Mutating a minibinder against a carboxymuconolactone decarboxylase-like protein

The target is a carboxymuconolactone decarboxylase-like domain-containing protein from Alteromonadales.

Target sequence: MTNFDYHTPETASDVAASILSNIQDNVGFIPNIFALVAESECALQGLVALNSAFNASSFSAQEQQIILLATSTTNECVYCVAGHTAFSQNLDISNKIIKDMRDQQPTEIESFNVLANTVRQLIQGKGRVSSELIKHFFNAGFSKAQFLELVMGICVKTFTNYVSNSLSVELDDAFKPYTWQRPSDTRQQVA

Starting binder sequence: VKFKNQAEENLYRKLRENPHTKLYRKRYQKFLDEHGVSEDDPKAVDKLFEYLQATGALQYFFLFQ

The two are predicted to dock like this:
């Protein structure tokens, strides 16, 4: 158990409390990851700003979830995979596509495969990718601007992936139905 | 609806394409109830978006992890 607190508007600093109140008023609840990051108003401000910028990217809502889900499975973040499973389902992404993404398998929509593979290659390569991968991204119909927006999506989700992986952020009730076991933990069980 | 920049246009497209999905439904329904807007109003999505523009709430309405 970490010693970090899940802040509320009543426990956070004035700046962080204002942000948490806006999240509650507009989202309907304060996801635990935001509540925990609120220990630092600077970290919370940065997370909200970058997350909001990615949300305003030129990708569709569904494409954004594919990018964020692929980032989370690649970084093996249990909390974030559960959260983005819930959000994907709530955007009417099919259960088969969601399962394919959670299992890191090809799915029926080729543009989603291109997005997920681009994400995985960028993370695994620490940003170094072949010119062939980049050409394939463009040939799938994505733009230069979208490549940069995808990189931004990786960075914002990696922020929350790292916070949750390092501090063991508890699943919100809304995310509990969508638990996910890290492949590395599953391989250890089998062995 | 008038957009200040590409980012606002992108957010409008997201709402326009997904207004009744479960992801936005609670927030959308809250707006409708609080402002007396009928769900059947063909301008309901535009009214919501213009409200979010006027109140500075766009970044929070679309905030997901």
């Amino acid at each position: 158990m970490t010693n970090f607190d899940y802040h509320t508007p009543e426990t956070a600093s004035d700046v962080a409390a204002s942000i948490l109140s806006n999240i509650q008023d507009n989202v309907g609840f304060i996801p635990n990851i935001f509540a925990l990051v609120a220990e630092s108003e600077c970290a919370l401000q940065g997370l909200v700003a970058l997350n909001s910028a990615f949300n305003a990217s030129s990708f569709s809502a569904q494409e954004q979830q594919i990018i964020l889900l692929a980032t989370s499975t690649t970084n093996e973040c249990v909390y974030c995979v559960a959260g983005h499973t819930a959000f994907s389902q709530n955007l009417d992404i099919s259960n088969k596509i969601i399962k394919d993404m959670r299992d890191q398998q090809p799915t029926e929509i080729e543009s989603f495969n291109v997005l997920a593979n681009t994400v995985r290659q960028l993370i695994q390569g620490k940003g170094r990718v072949s010119s062939e991968l980049i050409k394939h991204f463009f040939n799938a119909g994505f733009s230069k601007a979208q490549f940069l927006e995808l990189v931004m999506g990786i960075c914002v989700k990696t922020f929350t992936n790292y916070v949750s992986n390092s501090l063991s952020v508890e699943l919100d009730d809304a995310f509990k139905p969508y638990t996910w076991q890290r492949p590395s933990d599953t391989r250890q069980q089998v062995a | 609806v008038k957009f200040k920049n590409q980012a606002e246009e992108n957010l409008y497209r997201k709402l326009r394409e997904n207004p009744h999905t479960k992801l936005y439904r609670k927030r959308y329904q809250k707006f409708l109830d609080e402002h007396g807007v009928s769900e059947d109003d063909p301008k309901a999505v535009d009214k919501l978006f213009e409200y979010l523009q006027a109140t500075g709430a766009l970044q929070y309405f679309f905030l997901f992890q």

Every structure and every change in binding described here is a computational prediction, not a measurement.

Design 1 carries Y60F/F64K and is predicted to bind more weakly than the starting binder, which remains the incumbent, the best design so far. Binder Y60, in helix 4, rests against target N22, I23 and N26; phenylalanine keeps these contacts and adds I19 and V48. In the binder's tail, K64 still lies against target F87 and forms hydrogen bonds with N51, N55 and Q64. Meanwhile binder K14 loses its bond to the target N55 backbone. Placing a charge beside an aromatic ring may cost more than the new bonds repay, but the two mutations cannot be judged separately.

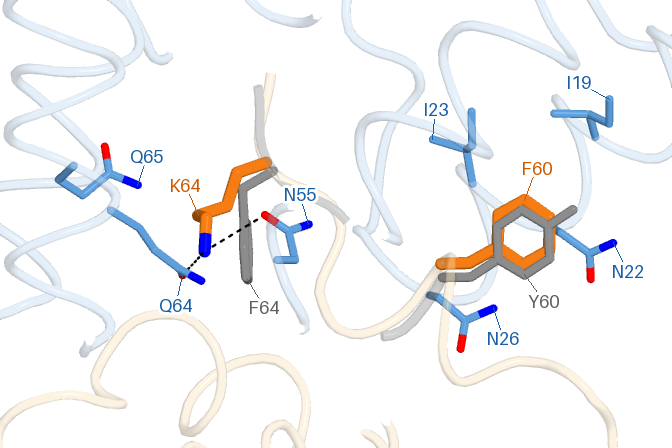
Y60F/F64K near target I19, N22, I23, N26, N55, Q64 and Q65, with old side chains in gray, new ones in orange and target residues in blue. Each close-up shows one of several predicted models, with close polar atoms joined by dashes; the text follows the consensus of the predictions, so the two can differ.

Design 2, K14Y/T21M, is inferior by the score and is set aside. In binder helix 1, K14 donates hydrogen bonds to target Q64 and the N55 backbone, a job that suits a flexible chain tipped with an amine. Tyrosine only leans on target A61. In the following loop, M21 touches target L91 as threonine did, but binder K22 loses its backbone bond to target N90. Lost polar contacts are a plausible cause.

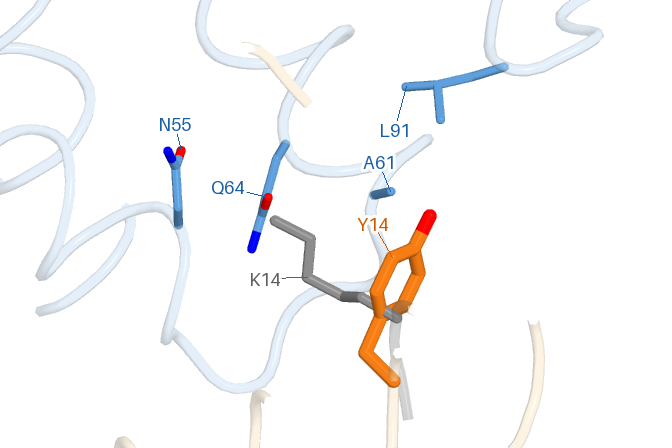
K14Y with target N55, A61, Q64 and L91.

Design 3 puts histidine at the same positions, K14H/T21H, and the result is a predicted loss. H14 trades the lysine's bonds for one to the target F59 backbone. H21 bonds to the backbone of target N90 and L91, while binder K22 and L23 both lose their backbone pairing with N90. The histidines find partners, then, but apparently in a poorer arrangement. The incumbent stands.

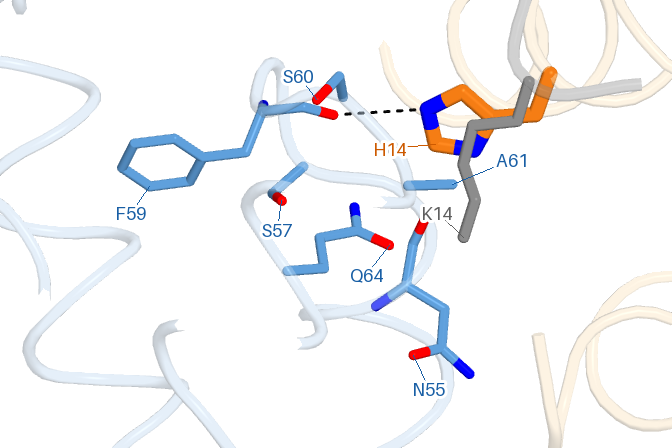
K14H with target N55, S57, F59, S60, A61 and Q64.

In design 4, K14M/R27Y is predicted to be severely damaging and is dropped. The binder can no longer be placed reliably, so only the old contacts can guide us. Methionine lacks the amine that K14 offers target N55 and Q64. R27, in binder helix 2, lies along target N26 and V27 and bonds to the N26 backbone, and a rigid ring may fit poorly there. Either mutation could be responsible.

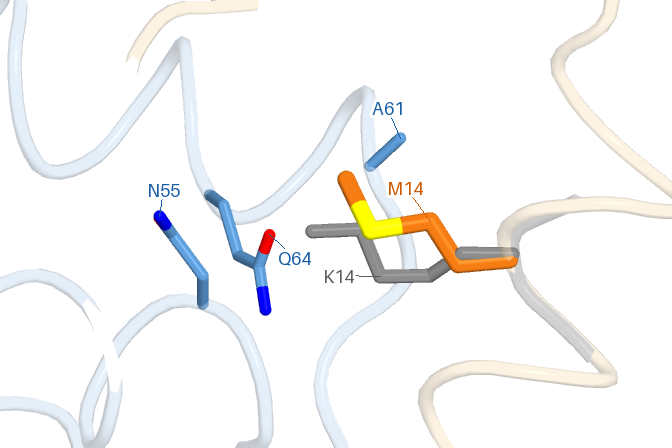
K14M, laid onto the earlier design's pose, with target N55, A61 and Q64.

Design 5, Y60L/F61Q, is far inferior to the incumbent by the score. Again the binder's placement is uncertain. Leucine offers less surface than the Y60 ring that covers target N22, I23 and N26. Binder F61 only grazes target N26, but a hydrophobic ring can also support the binder's own fold, a role glutamine might fill badly. Neither mutation is kept.

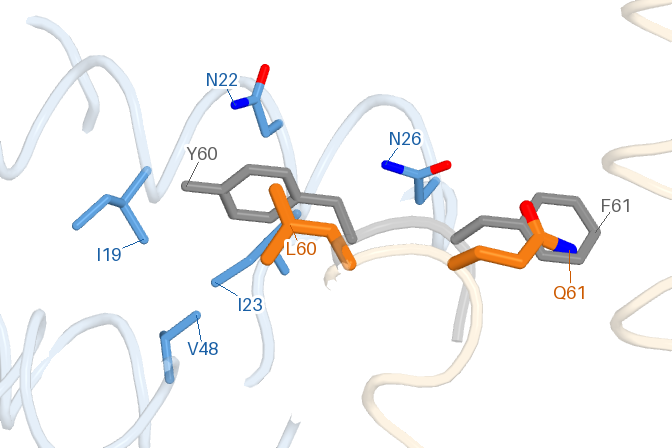
Y60L/F61Q with target I19, N22, I23, N26 and V48.

Design 6 makes the single mutation H20G, which is predicted to be advantageous and becomes the incumbent. Neither residue holds a lasting contact with the target, so contacts do not explain the gain. Position 20 lies in the loop between binder helices 1 and 2. Glycine allows backbone angles that other residues resist, and it may ease the turn leading into the segment that meets target N90 and L91.

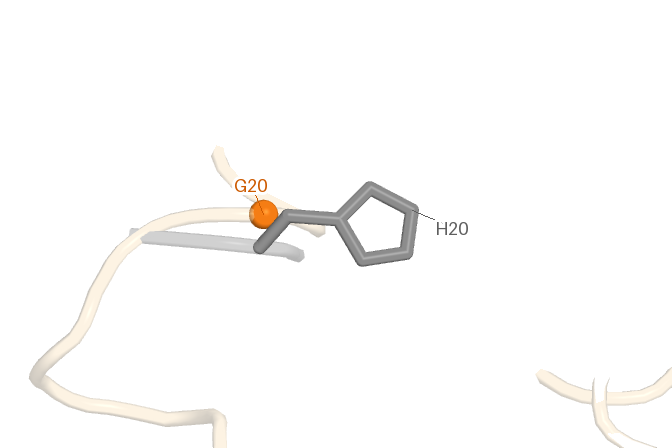
H20G, with no target residue close enough to be drawn.

Design 7 adds K14S/K22Y to the new incumbent, and the pair is predicted to be tolerated, with no clear change. S14 gives up the bonds to target N55 and Q64 and merely brushes A61. Y22 leaves target N90, and binder L23 loses N90 and L91. In return, binder N10 and R13 bond to the target backbone at S57 and F59, and binder T21 settles against N90. These contacts may compensate, so neither K14 nor the N90 pairing is indispensable. The incumbent is retained.

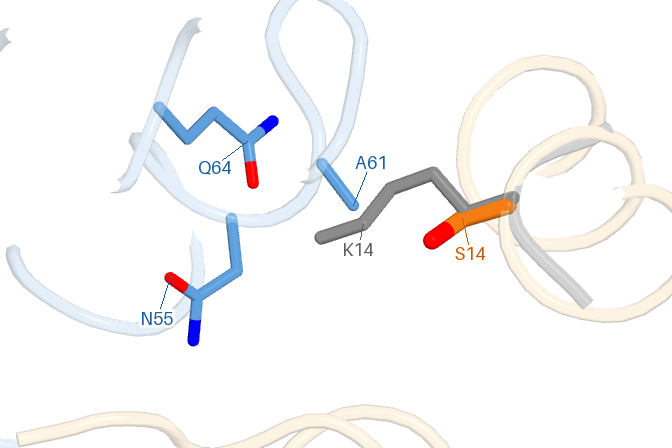
K14S with target N55, A61 and Q64.

Design 8, A7I/F62Y, is predicted to bind more weakly and is not kept. In binder helix 1, isoleucine presses on target A56, which alanine hardly reached. In helix 4, Y62 retains the backbone bond to target N55 and also rests against that residue. However, binder N10 leaves target S57, and binder K14 moves from N55 and A61 to the backbone of S57 and F59. The added bulk may nudge helix 1 out of its preferred position.

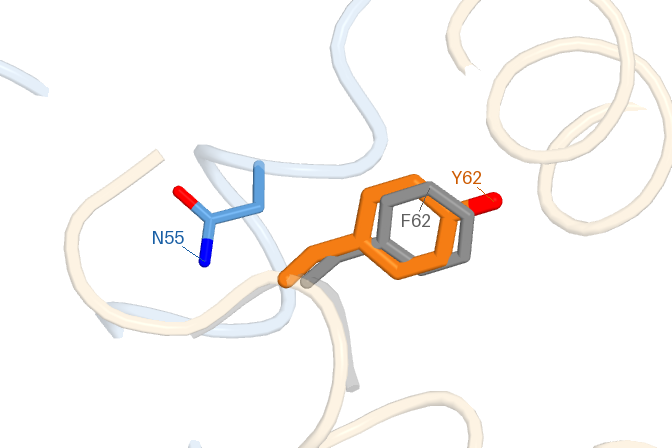
F62Y with target N55.

Design 9 brings R13V/L52Y and a predicted loss, leaving the incumbent unchanged. Binder R13 bonds to the target S58 backbone, which a short, nonpolar valine side chain cannot do. Position 52, in binder helix 3, only skims target N26 as either residue. Binder K14 again shifts to target S57 and F59, this time losing Q64 as well as N55 and A61. A disturbed polar network around helix 1 is one reasonable reading.

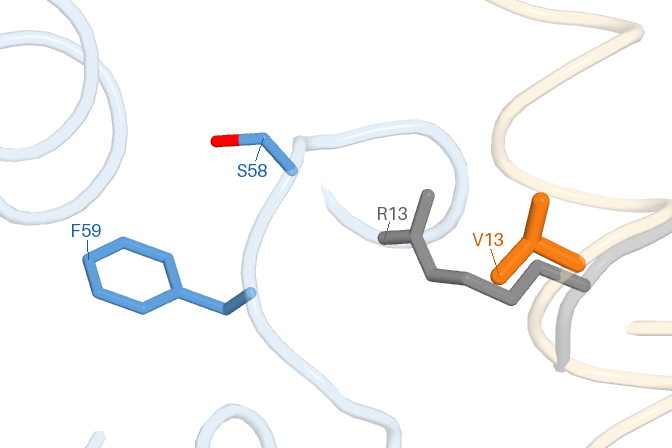
R13V with target S58 and F59.

Design 10, Q59P/F64M, is superior by the score, and both mutations are carried forward. Binder position 59, in helix 4, has little contact with the target before or after; proline may act by restraining the backbone. M64 keeps the contact with target F87 and adds a backbone bond to N51, while binder L11 gains target N55 and binder L63 gains V27. K64 made the same N51 bond in an inferior design, so that bond alone does not ensure a gain. A flexible, uncharged chain may suit this spot, though the credit belongs to the pair.

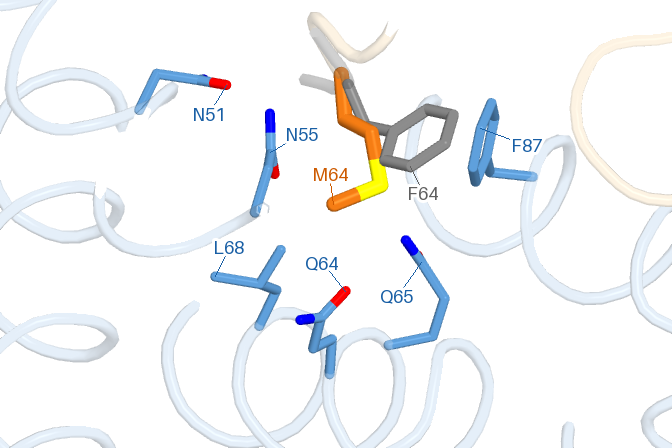
F64M with target N51, N55, Q64, Q65, L68 and F87.

With N10S/F61K, design 11 suffers a large predicted loss and is discarded. No dependable binding arrangement emerges. Binder N10 bonds to the target A56 backbone and touches S57, and serine may be too short to do the same. Both designs that make binder F61 polar fare very badly, despite its marginal contact with target N26. This suggests a structural role for the ring, although each design carries another mutation.

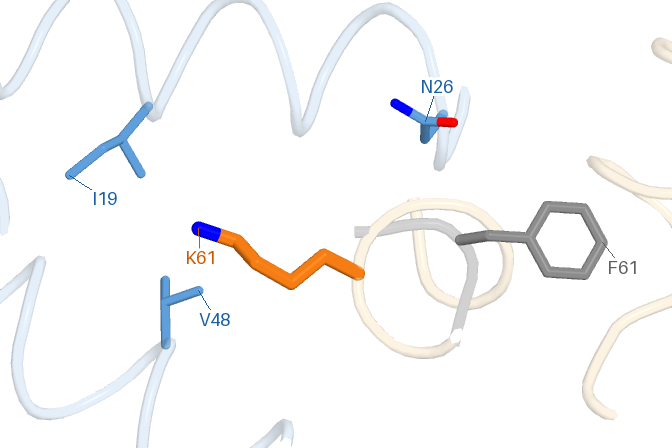
F61K, laid onto the earlier design's pose, with target I19, N26 and V48.

Design 12 changes only L48M, which is predicted to be damaging and is left behind. This position in binder helix 3 has no persistent target contact as either residue. Yet binder L11, L23 and R27 lose their packing on target N55, F87 and V27 respectively, while the binder's tail gains contacts with V27 and Q64. The effect is presumably indirect, perhaps through altered packing among the binder's helices.

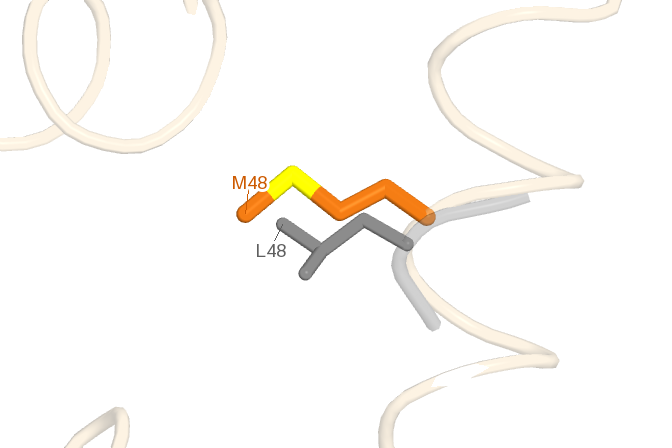
L48M, with no target residue close enough to be drawn.

Design 13, P19V/Y51H, yields a predicted gain and takes over as incumbent. Neither binder position, 19 in the loop or 51 in helix 3, engages the target before or after. Binder T21 gains target D92, while binder L11 leaves N55 and binder M64 loses its bond to N51. These changes do not readily explain the result. Removing proline may relax the loop, but its share cannot be separated from that of Y51H.

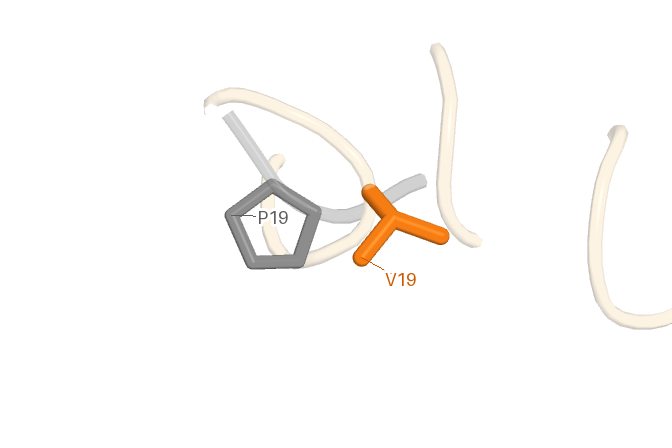
P19V, with no target residue close enough to be drawn.

Design 14, K14F/F62H, is predicted to bind far more weakly and is not adopted. F14 lies against target A61 and Q64 but cannot make the lysine's hydrogen bonds. H62 keeps the backbone bond to target N55 and packs against it, much as Y62 did. Binder Q65 gains a bond to target H84, and binder K30 loses one to D25. Every design with a ring or methionine at position 14 is inferior, whereas the serine design holds level. This hints that the site accepts lysine or a small polar residue better than other bulky groups.

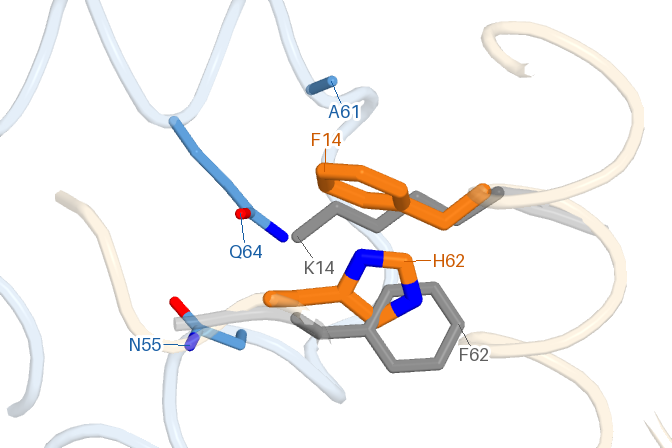
K14F/F62H with target N55, A61 and Q64.

In design 15, L23I/R27G is predicted to be roughly neutral, and the incumbent stays. Binder I23 preserves leucine's packing on target F87, N90 and L91 and its backbone bond to N90. G27 gives up target N26 and V27. Binder Y24 and L63 lose target L91 and V27 respectively, but binder N18 picks up L91 and binder M64 picks up V27 and P31. The arginine therefore seems dispensable in this setting, perhaps because other residues cover for it.

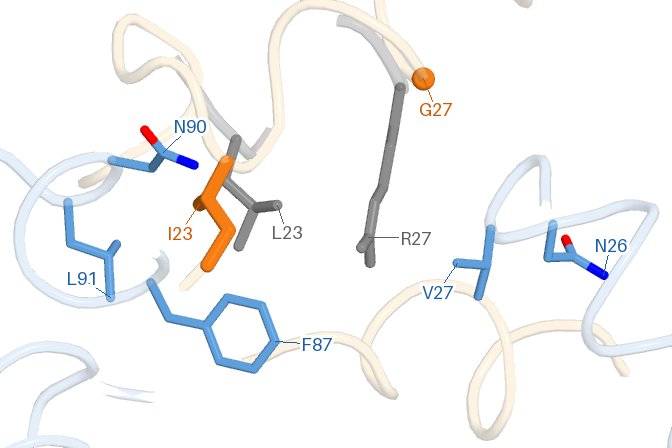
L23I/R27G with target N26, V27, F87, N90 and L91.

The best design overall is design 13, which carries P19V/H20G/Y51H/Q59P/F64M. It is far superior to the starting binder by the score, and its interface is predicted with confidence.

Final binder sequence: VKFKNQAEENLYRKLRENVGTKLYRKRYQKFLDEHGVSEDDPKAVDKLFEHLQATGALPYFFLMQ

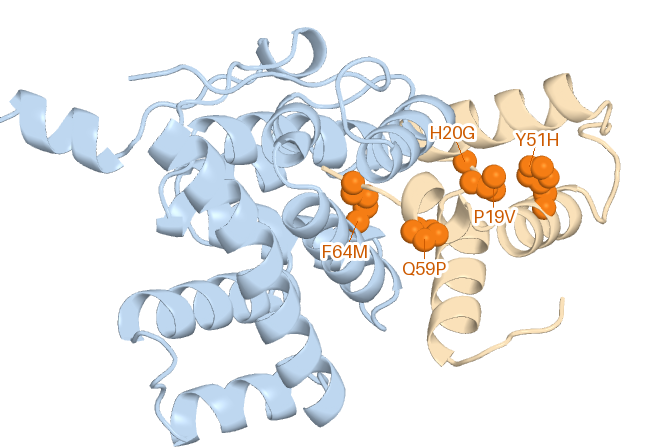
The final complex, with the target in pale blue, the binder in pale orange and the side chains that differ from the start as orange spheres.

For this target, the predictions favor hydrophobic packing flanked by hydrogen bonds, many of them to the target's backbone. Binder Y60 and L63 supply large side chains for the surface formed by target I19, I23, V27, F34 and V48. Binder F62 bonds to target N55 through its backbone, and methionine is the favored residue at 64, ending up against target Q64. Helix 1 needs polar groups with reach: N10, K14 and N18 bond to target A56, N55, Q64 and Q62, with L11 packing on A56. Binder T21 through Y24 meet target N90 and L91, with leucine or isoleucine at 23 also covering F87. Binder R27 and K30 add bonds to the target backbone at N26 and D25.

The predictions argue against rings or methionine at binder position 14, polar residues at 61, and replacements for T21 or F62, though all this evidence comes from paired mutations. The isolated results concern residues away from the target, where glycine is favored over histidine at 20 and leucine over methionine at 48. The predictions thus favor preserving the main contacts while tuning the loop and helices that hold them in place.